Biochemist: Which surface of the Paenibacillus Host factor-I protein does this antibody Fv cover? Here are the sequences.

Target: MKLIDRYNIYFLSLSKITVFLSNGRIVRGHIIQLHDDFLSIHDRTYGPIDIPFQSVVAVAPMSNLRKRTKKKRVVRTQAIPLSQA

Starting Fv: VH: QVQLQQPGAELVKPGASVKLSCKASGYTFTDSTMNWVKQRPGQGLEWIGNINPDDGITNYNEKFKRKATLTVDTSSSTAYMQLSSLTSDDSAVYYCVRQDTETLSWKYWGQGTLVTVSA VL: DIVMTQAAPSVSVTPGESVSISCRSSKSLLRLNGKPYLYWFLQRPGQSPQLLIYRVSNRASGVPDRFSGSGSGTAFTLRISRVEAEDVGVYYCLQMRDRPFTFGAGTKLELK

Folding the sequences together gives this model.
């Protein structure tokens, strides 16, 4: 499977993805569109961001991450008997 | 076995709204995008839009953007499409269709709901 | 929007013979060495559409090998060899390169 085919799967399946950029920056969102030499992704802070394919180091789907991060807020308890509560 | 269960028919009056259901079973509901397709009697197929059940993100065909609203209820593994301001042009069979994640293929279709808009 | 054209609204075929159904797109369905996202469906009378071929040439599970797909960027063909009575229905192509996803108008297969 070529990387462009993977991008098409994410684009067409509405997958939320994490994109790792060559400058060390991370962008998360849904692919808005695929172009010949770049992808457009909706970033929560900056809106649409155009990412040249050559600037991408890695891509990861986020479908399972939401299951793990939906953990309940933890009610604090008095767990330490000496000085902390 | 993947199954998408839709009601067979809905009879509605012009100007009303209807909410069509599509109950999924035999797979993890949140893992696959759900598509909706319209077919007027004796006519071709039109894509209405889709929804990712994991986070509720939608895309609509512009033709249907003011007509259809797609939602999901993940607790019941059910996708919904609401059609508003019904007219005779909305009389059609409406299918839900599961999109396969790896092949992006539409192997599993509901049986369709026949919506009839009649005075 | 990508327009999908099935030039023949119907085709007639003698049982046991072969037929081809054509579909053309207004825009290439290719991206950079990627796969074309072109699909074929059969809708038999009174039934939901059935997937026959995905991504140009891959037969869906349970589809007989007498169905085959071929094509390139803008021109695609579904071939049905040894046509049987159960093949009667309307054949649709679908593109999933770009949203909105669009179908051809359909080609009705009839037996002589």
């Amino acid at each position: 499977m070529k990387l462009i085919d993977r991008y098409n799967i994410y684009f067409l399946s509405l997958s939320k993805i994490t994109v790792f950029l060559s400058n060390g920056r991370i962008v998360r969102g849904h692919i808005i569109q695929l172009h010949d030499d770049f992808l457009s992704i909706h970033d929560r802070t900056y809106g649409p961001i155009d990412i040249p394919f050559q600037s991408v180091v890695a891509v990861a789907p986020m479908s399972n991450l939401r299951k793990r991060t939906k953990k309940k807020r933890v009610v604090r308890t008095q767990a330490i008997p000496l000085s902390q509560a | 076995q993947v199954q998408l269960q839709q009601p067979g028919a809905e009879l509605v009056k012009p100007g009303a709204s209807v909410k069509l259901s599509c109950k999924a079973s035999g797979y993890t509901f949140t893992d696959s995008t759900m598509n909706w397709v319209k077919q007027r009697p004796g006519q071709g197929l039109e894509w209405i839009g889709n929804i990712n059940p994991d986070d509720g993100i939608t895309n609509y065909n512009e033709k249907f953007k003011r007509k259809a609203t797609l939602t999901v209820d993940t607790s019941s593994s059910t996708a919904y499409m609401q059609l508003s301001s019904l007219t005779s042009d909305d009389s059609a069979v409406y299918y839900c269709v599961r999109q396969d994640t790896e092949t992006l293929s539409w192997k599993y279709w509901g049986q369709g709901t026949l919506v009839t808009v009649s005075a | 929007d990508i327009v999908m054209t099935q030039a023949a609204p119907s085709v007639s075929v003698t049982p046991g013979e072969s037929v081809s159904i054509s579909c053309r797109s207004s825009k290439s369905l290719l991206r950079l060495n990627g796969k074309p996202y072109l699909y074929w469906f059969l809708q038999r009378p009174g039934q939901s559409p059935q997937l026959l071929i995905y991504r140009v040439s891959n037969r869906a599970s349970g589809v007989p090998d007498r169905f085959s797909g071929s094509g390139s960027g803008t021109a695609f063909t579904l071939r049905i060899s040894r046509v049987e009575a159960e093949d009667v229905g309307v054949y649709y192509c679908l593109q999933m390169r770009d949203r909105p996803f669009t179908f051809g108008a359909g080609t009705k297969l009839e037996l002589k």

Structural biologist: Mainly the helical stretch from D5 to S13, the loop after it, and the segment around H30 to L34. Antibody residues carry HC or LC, for heavy or light chain, and unprefixed residues are the target's. Numbering runs sequentially along each chain. Every structure, gain, loss and tie here is computed rather than measured.

Biochemist: What's the effect of LC G34->S/R99->F on binding? LC G34 grazes I4 and D5, while LC R99 rests on F11 and hydrogen-bonds to the F11 and I32 backbones.

Structural biologist: Positive, by prediction, so this becomes the parent sequence for the next mutant. LC S34 hydrogen-bonds to D5 and N8, and LC F99 lies against F11, L12 and L14. LC R55 also gains a salt bridge with D5. A hydroxyl plausibly suits the polar spot and a ring the greasy one, though their contributions can't be separated.

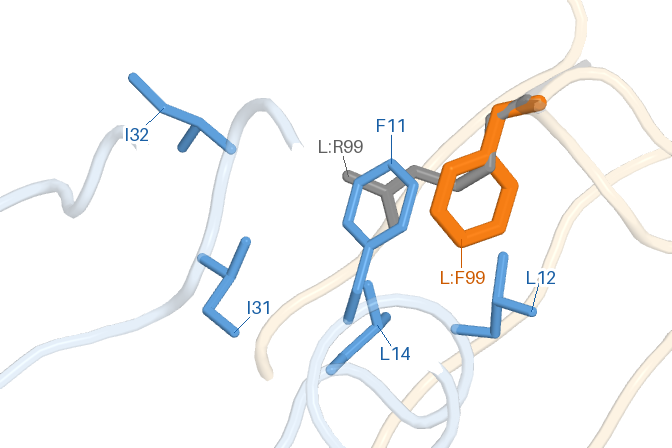
LC R99->F, with the old side chain gray, the new one orange, and target residues including F11, L12 and L14 blue. Only one of the repeated predictions is pictured each time, with dashes for its possible hydrogen bonds; a bond that most other predictions lack is treated as absent in the text.

Biochemist: Would LC L32->S/R97->D help or hurt? LC L32 sits against I4 and D36, and LC R97 skims F11 and L12.

Structural biologist: Hurt, the prediction says. LC S32 has no stable contact, LC D97 only brushes L12, and LC R31 loses its hydrogen bond to N8. Serine may be too small to cover I4.

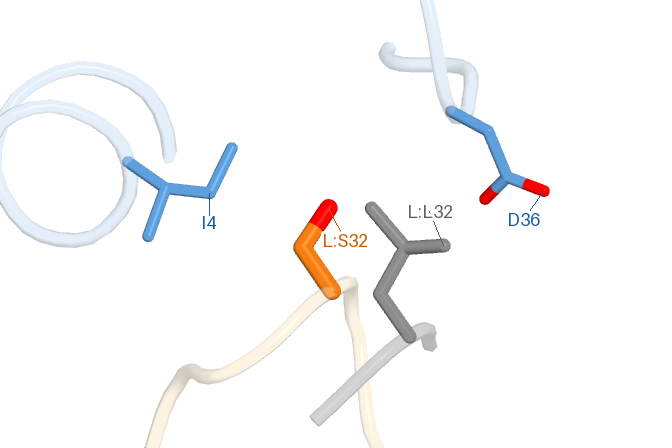
LC L32->S beside target I4 and D36.

Biochemist: Is HC N50->I/LC R97->K an upgrade or a downgrade? HC N50 leans on L14, while LC R97 hardly reaches F11 and L12.

Structural biologist: A predicted upgrade, and both mutations join the parent sequence. Each keeps the same partners, while HC T33 and HC Q99 lose hydrogen bonds to S13 and LC L32 gains one to D36. Isoleucine may match the nonpolar L14 better, but the contacts don't settle it.

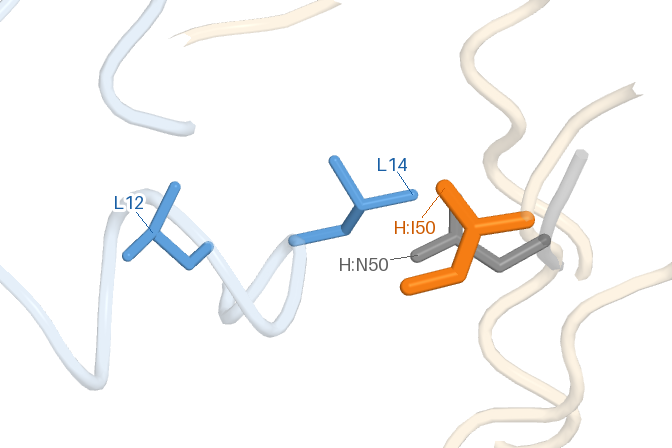
HC N50->I beside target L12 and L14.

Biochemist: What's the effect of HC D55->N? In the current parent sequence, that aspartate just grazes K16.

Structural biologist: Positive, as modelled, and it carries forward. HC N55 hydrogen-bonds to the L14 backbone and rests against K16. HC N52 gains a bond to the S13 backbone, and HC I57 reaches K16. Unlike aspartate, the amide can donate a hydrogen bond to a backbone carbonyl, which probably explains the gain.

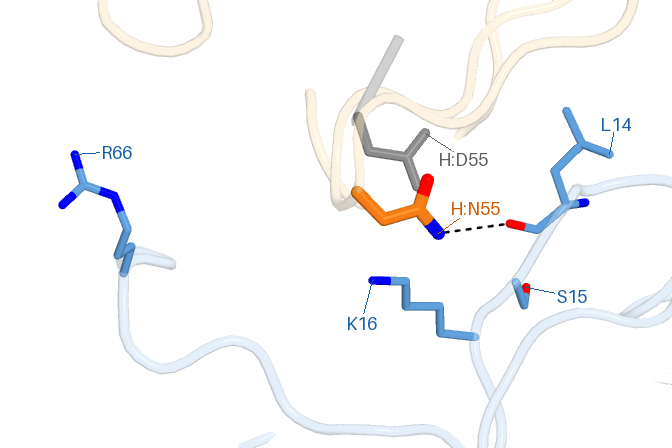
HC D55->N beside target L14, S15 and K16.

Biochemist: Would HC N55->D/LC L32->F help or hurt? The asparagine holds L14 and K16, and the leucine meets I4 and D36.

Structural biologist: It's predicted to hurt. LC F32 spreads over I4, H35, D36 and F53, while HC D55 bonds to H30 instead of the L14 backbone. Undoing the previous gain is the likely cost, so the phenylalanine's own effect is unclear.

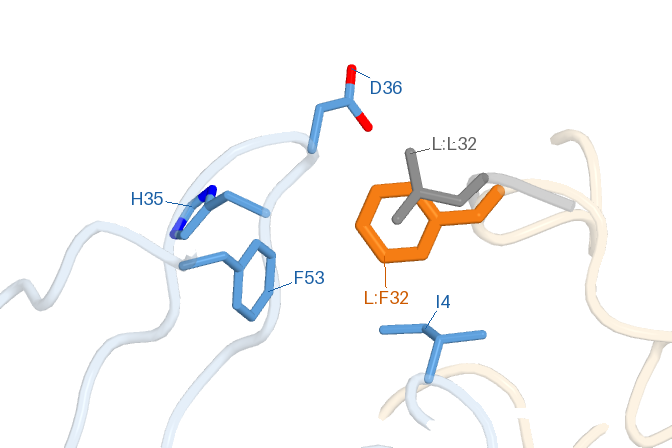
LC L32->F among target I4, H35, D36 and F53.

Biochemist: Is HC D31->S/T58->D an upgrade or a downgrade? HC D31 forms a salt bridge with K67, and HC T58 skims L14.

Structural biologist: Neither; a predicted sideways move, leaving the parent sequence unchanged. HC S31 has no lasting contact, and HC D58 still skims L14. The bridge seems to contribute little.

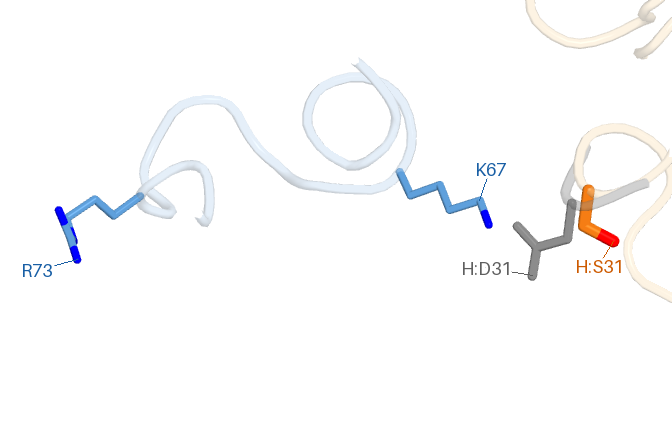
HC D31->S near target K67 and R73.

Biochemist: What does HC T33->Y/LC R55->K do to binding? HC T33 sits on S13, and LC R55 pairs with D5.

Structural biologist: The computed effect is strongly negative. HC Y33 still meets S13, but LC K55 scarcely reaches D5, and HC N55 slips off K16. Tyrosine's bulk or the lost salt bridge could be responsible.

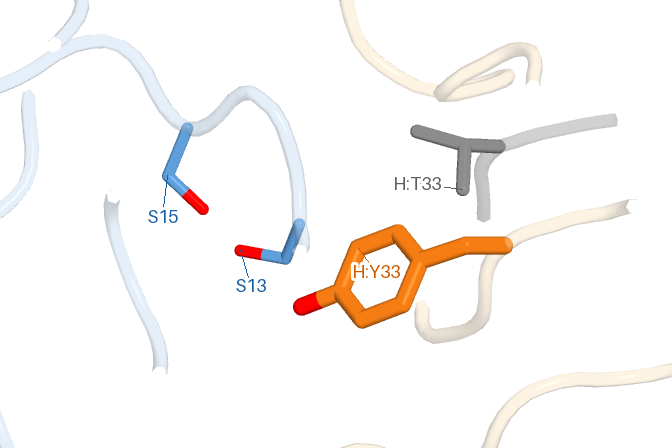
HC T33->Y beside target S13 and S15.

Biochemist: Would LC S34->H/M96->W help or hurt? LC S34 touches I4 and bonds to D5 and N8, while LC M96 brushes L12.

Structural biologist: Hurt, by prediction. LC H34 keeps I4 and D5 and reaches K2, but loses N8. LC W96 remains marginal at L12. LC L32 and LC N33 both lose backbone hydrogen bonds, suggesting that added bulk unsettles their loop.

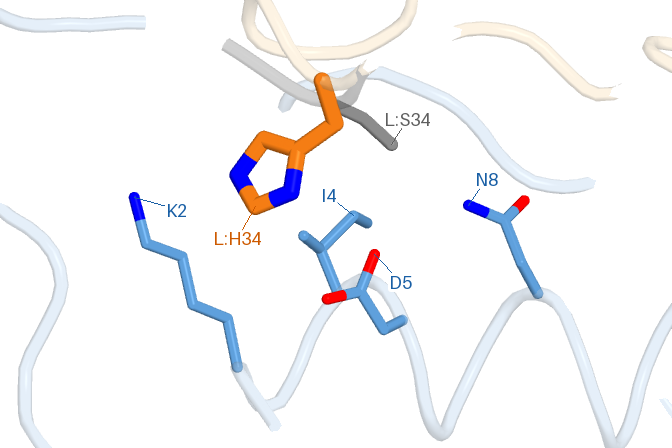
LC S34->H among target K2, I4, D5 and N8.

Biochemist: Upgrade or downgrade for HC I50->Y/I57->Y? Both isoleucines contact L14, and HC I57 also meets K16 and H30.

Structural biologist: A large predicted downgrade. HC Y50 adds hydrogen bonds to the L12 and L14 backbones, yet HC Y57 retains only L14, and contacts elsewhere with K16, D36 and K2 disappear. Two big rings may shift the whole fit, outweighing the new bonds.

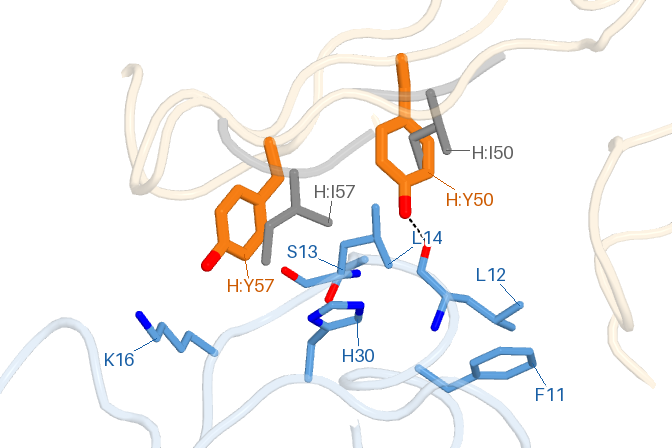
HC I50->Y/I57->Y around target L12, L14, K16 and H30.

Biochemist: And the effect of HC D54->R/E102->T? These have only glancing contact with K67 and I9, respectively.

Structural biologist: Neutral, as computed, so neither is kept. HC R54 grazes N64 and HC T102 grazes I9. Both are probably too peripheral for charge to matter much.

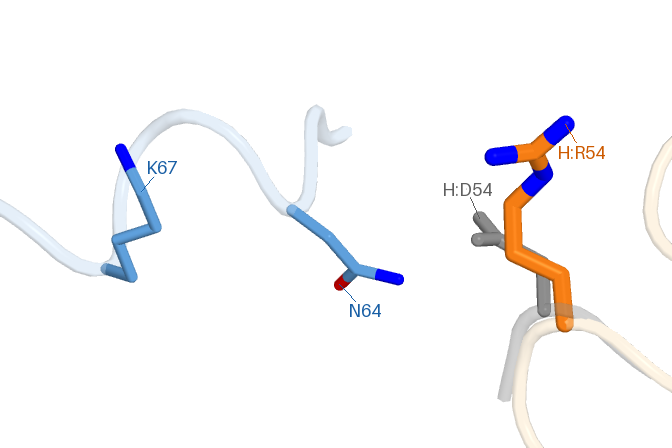
HC D54->R near target N64 and K67.

Biochemist: Would HC D31->E, at the salt bridge with K67, help or hurt?

Structural biologist: Neither, really, in the prediction. The longer glutamate only brushes K67, again suggesting that this bridge is dispensable. The parent sequence stands.

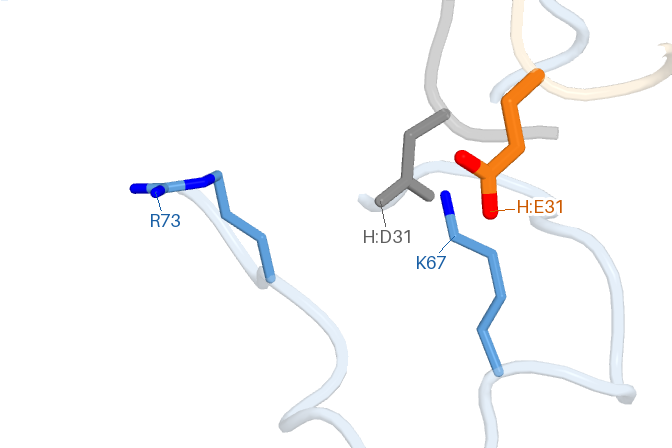
HC D31->E near target K67 and R73.

Biochemist: Is the HC T33->N/T101->I mutant an upgrade or a downgrade? HC T33 rests on S13, and HC T101 skims I9.

Structural biologist: Neither; it's modelled as level and isn't kept. HC N33 stays on S13 and adds a bond to its backbone, while HC I101 grazes I9 and S13. The new bond may merely replace one to water.

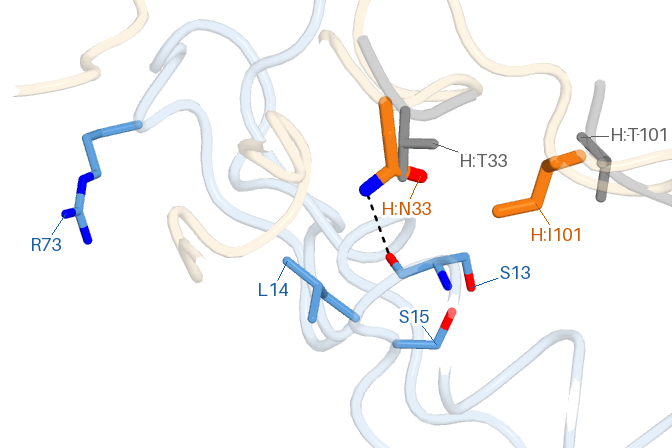
HC T33->N/T101->I near target S13, L14 and S15.

Biochemist: What's the effect of HC L104->M? That leucine lies against I9 and L12.

Structural biologist: Neutral, by prediction, so leucine stays. Methionine covers the same pair, and either nonpolar side chain seems adequate.

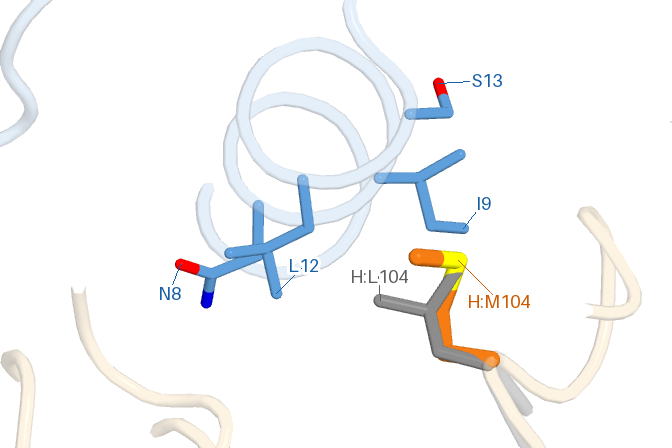
HC L104->M beside target I9 and L12.

Biochemist: Would HC T33->V/I50->N help or hurt? They currently contact S13 and L14, respectively.

Structural biologist: Neither is expected, and the parent sequence stands. HC V33 keeps S13, while HC N50 only skims L12 and L14. Either valine compensates, or the isoleucine matters less than the earlier gain suggests.

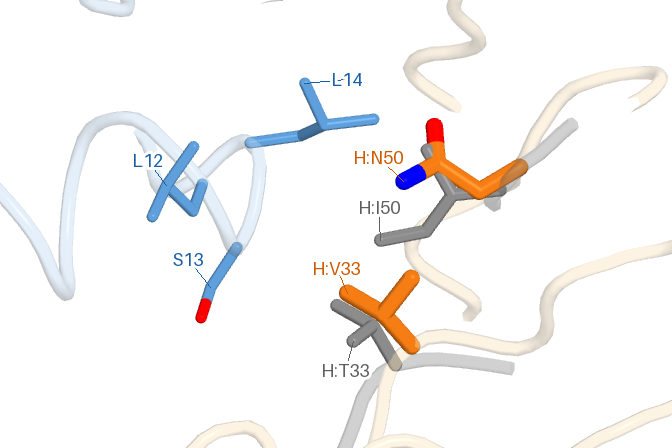
HC T33->V/I50->N beside target L12, S13 and L14.

Biochemist: Is LC Y37->H an upgrade or a downgrade? The tyrosine leans on N8.

Structural biologist: A predicted sideways move, which isn't kept. LC H37 sits against L12 instead, and LC R55 loses its bridge to D5. The changes may cancel, or that bridge may be worth little.

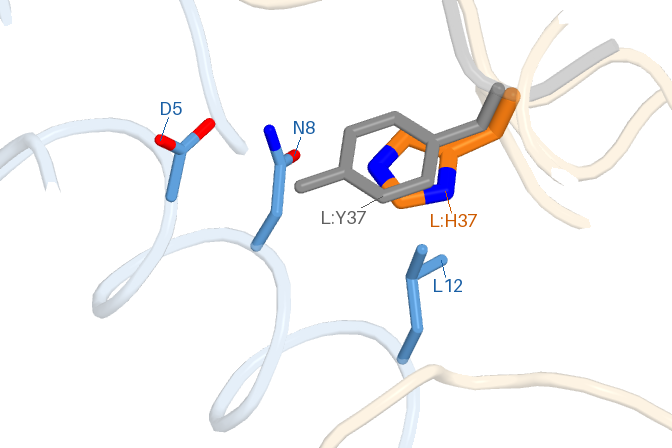
LC Y37->H near target D5, N8 and L12.

Biochemist: Which design comes out best overall?

Structural biologist: The one carrying HC N50->I/D55->N and LC G34->S/R97->K/R99->F. It's predicted to bind far better than the start, and its interface is modelled with confidence.

Final Fv: VH: QVQLQQPGAELVKPGASVKLSCKASGYTFTDSTMNWVKQRPGQGLEWIGIINPDNGITNYNEKFKRKATLTVDTSSSTAYMQLSSLTSDDSAVYYCVRQDTETLSWKYWGQGTLVTVSA VL: DIVMTQAAPSVSVTPGESVSISCRSSKSLLRLNSKPYLYWFLQRPGQSPQLLIYRVSNRASGVPDRFSGSGSGTAFTLRISRVEAEDVGVYYCLQMKDFPFTFGAGTKLELK

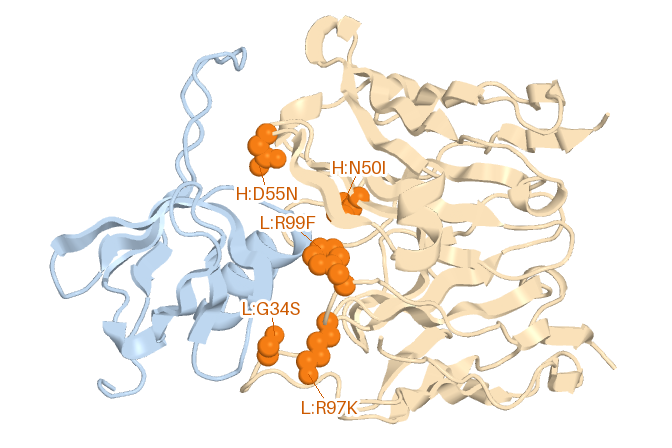
The final complex, with the target pale blue, the binder pale orange and the mutated side chains as orange spheres.

Biochemist: So what does this target want from a binder?

Structural biologist: The predictions favor nonpolar cover over I9, F11, L12 and L14, supplied by phenylalanines at LC 99 and LC 101, leucine or methionine at HC 104, and isoleucine at HC 57 and, less certainly, HC 50. Around that patch they favor compact hydrogen-bond donors: serine at LC 34 for D5 and N8, and asparagine at HC 55 for the L14 backbone, the only gain traced to a single mutation. Leucine at LC 32 seems worth keeping against I4.

They're largely indifferent to the charge changes tried at HC 31, HC 54 and HC 102, and they tolerate threonine, valine or asparagine at HC 33. They disfavor mutants with rings at HC 33, HC 50, HC 57 or LC 34, even when new contacts appear, though each of those warnings rests on paired mutations.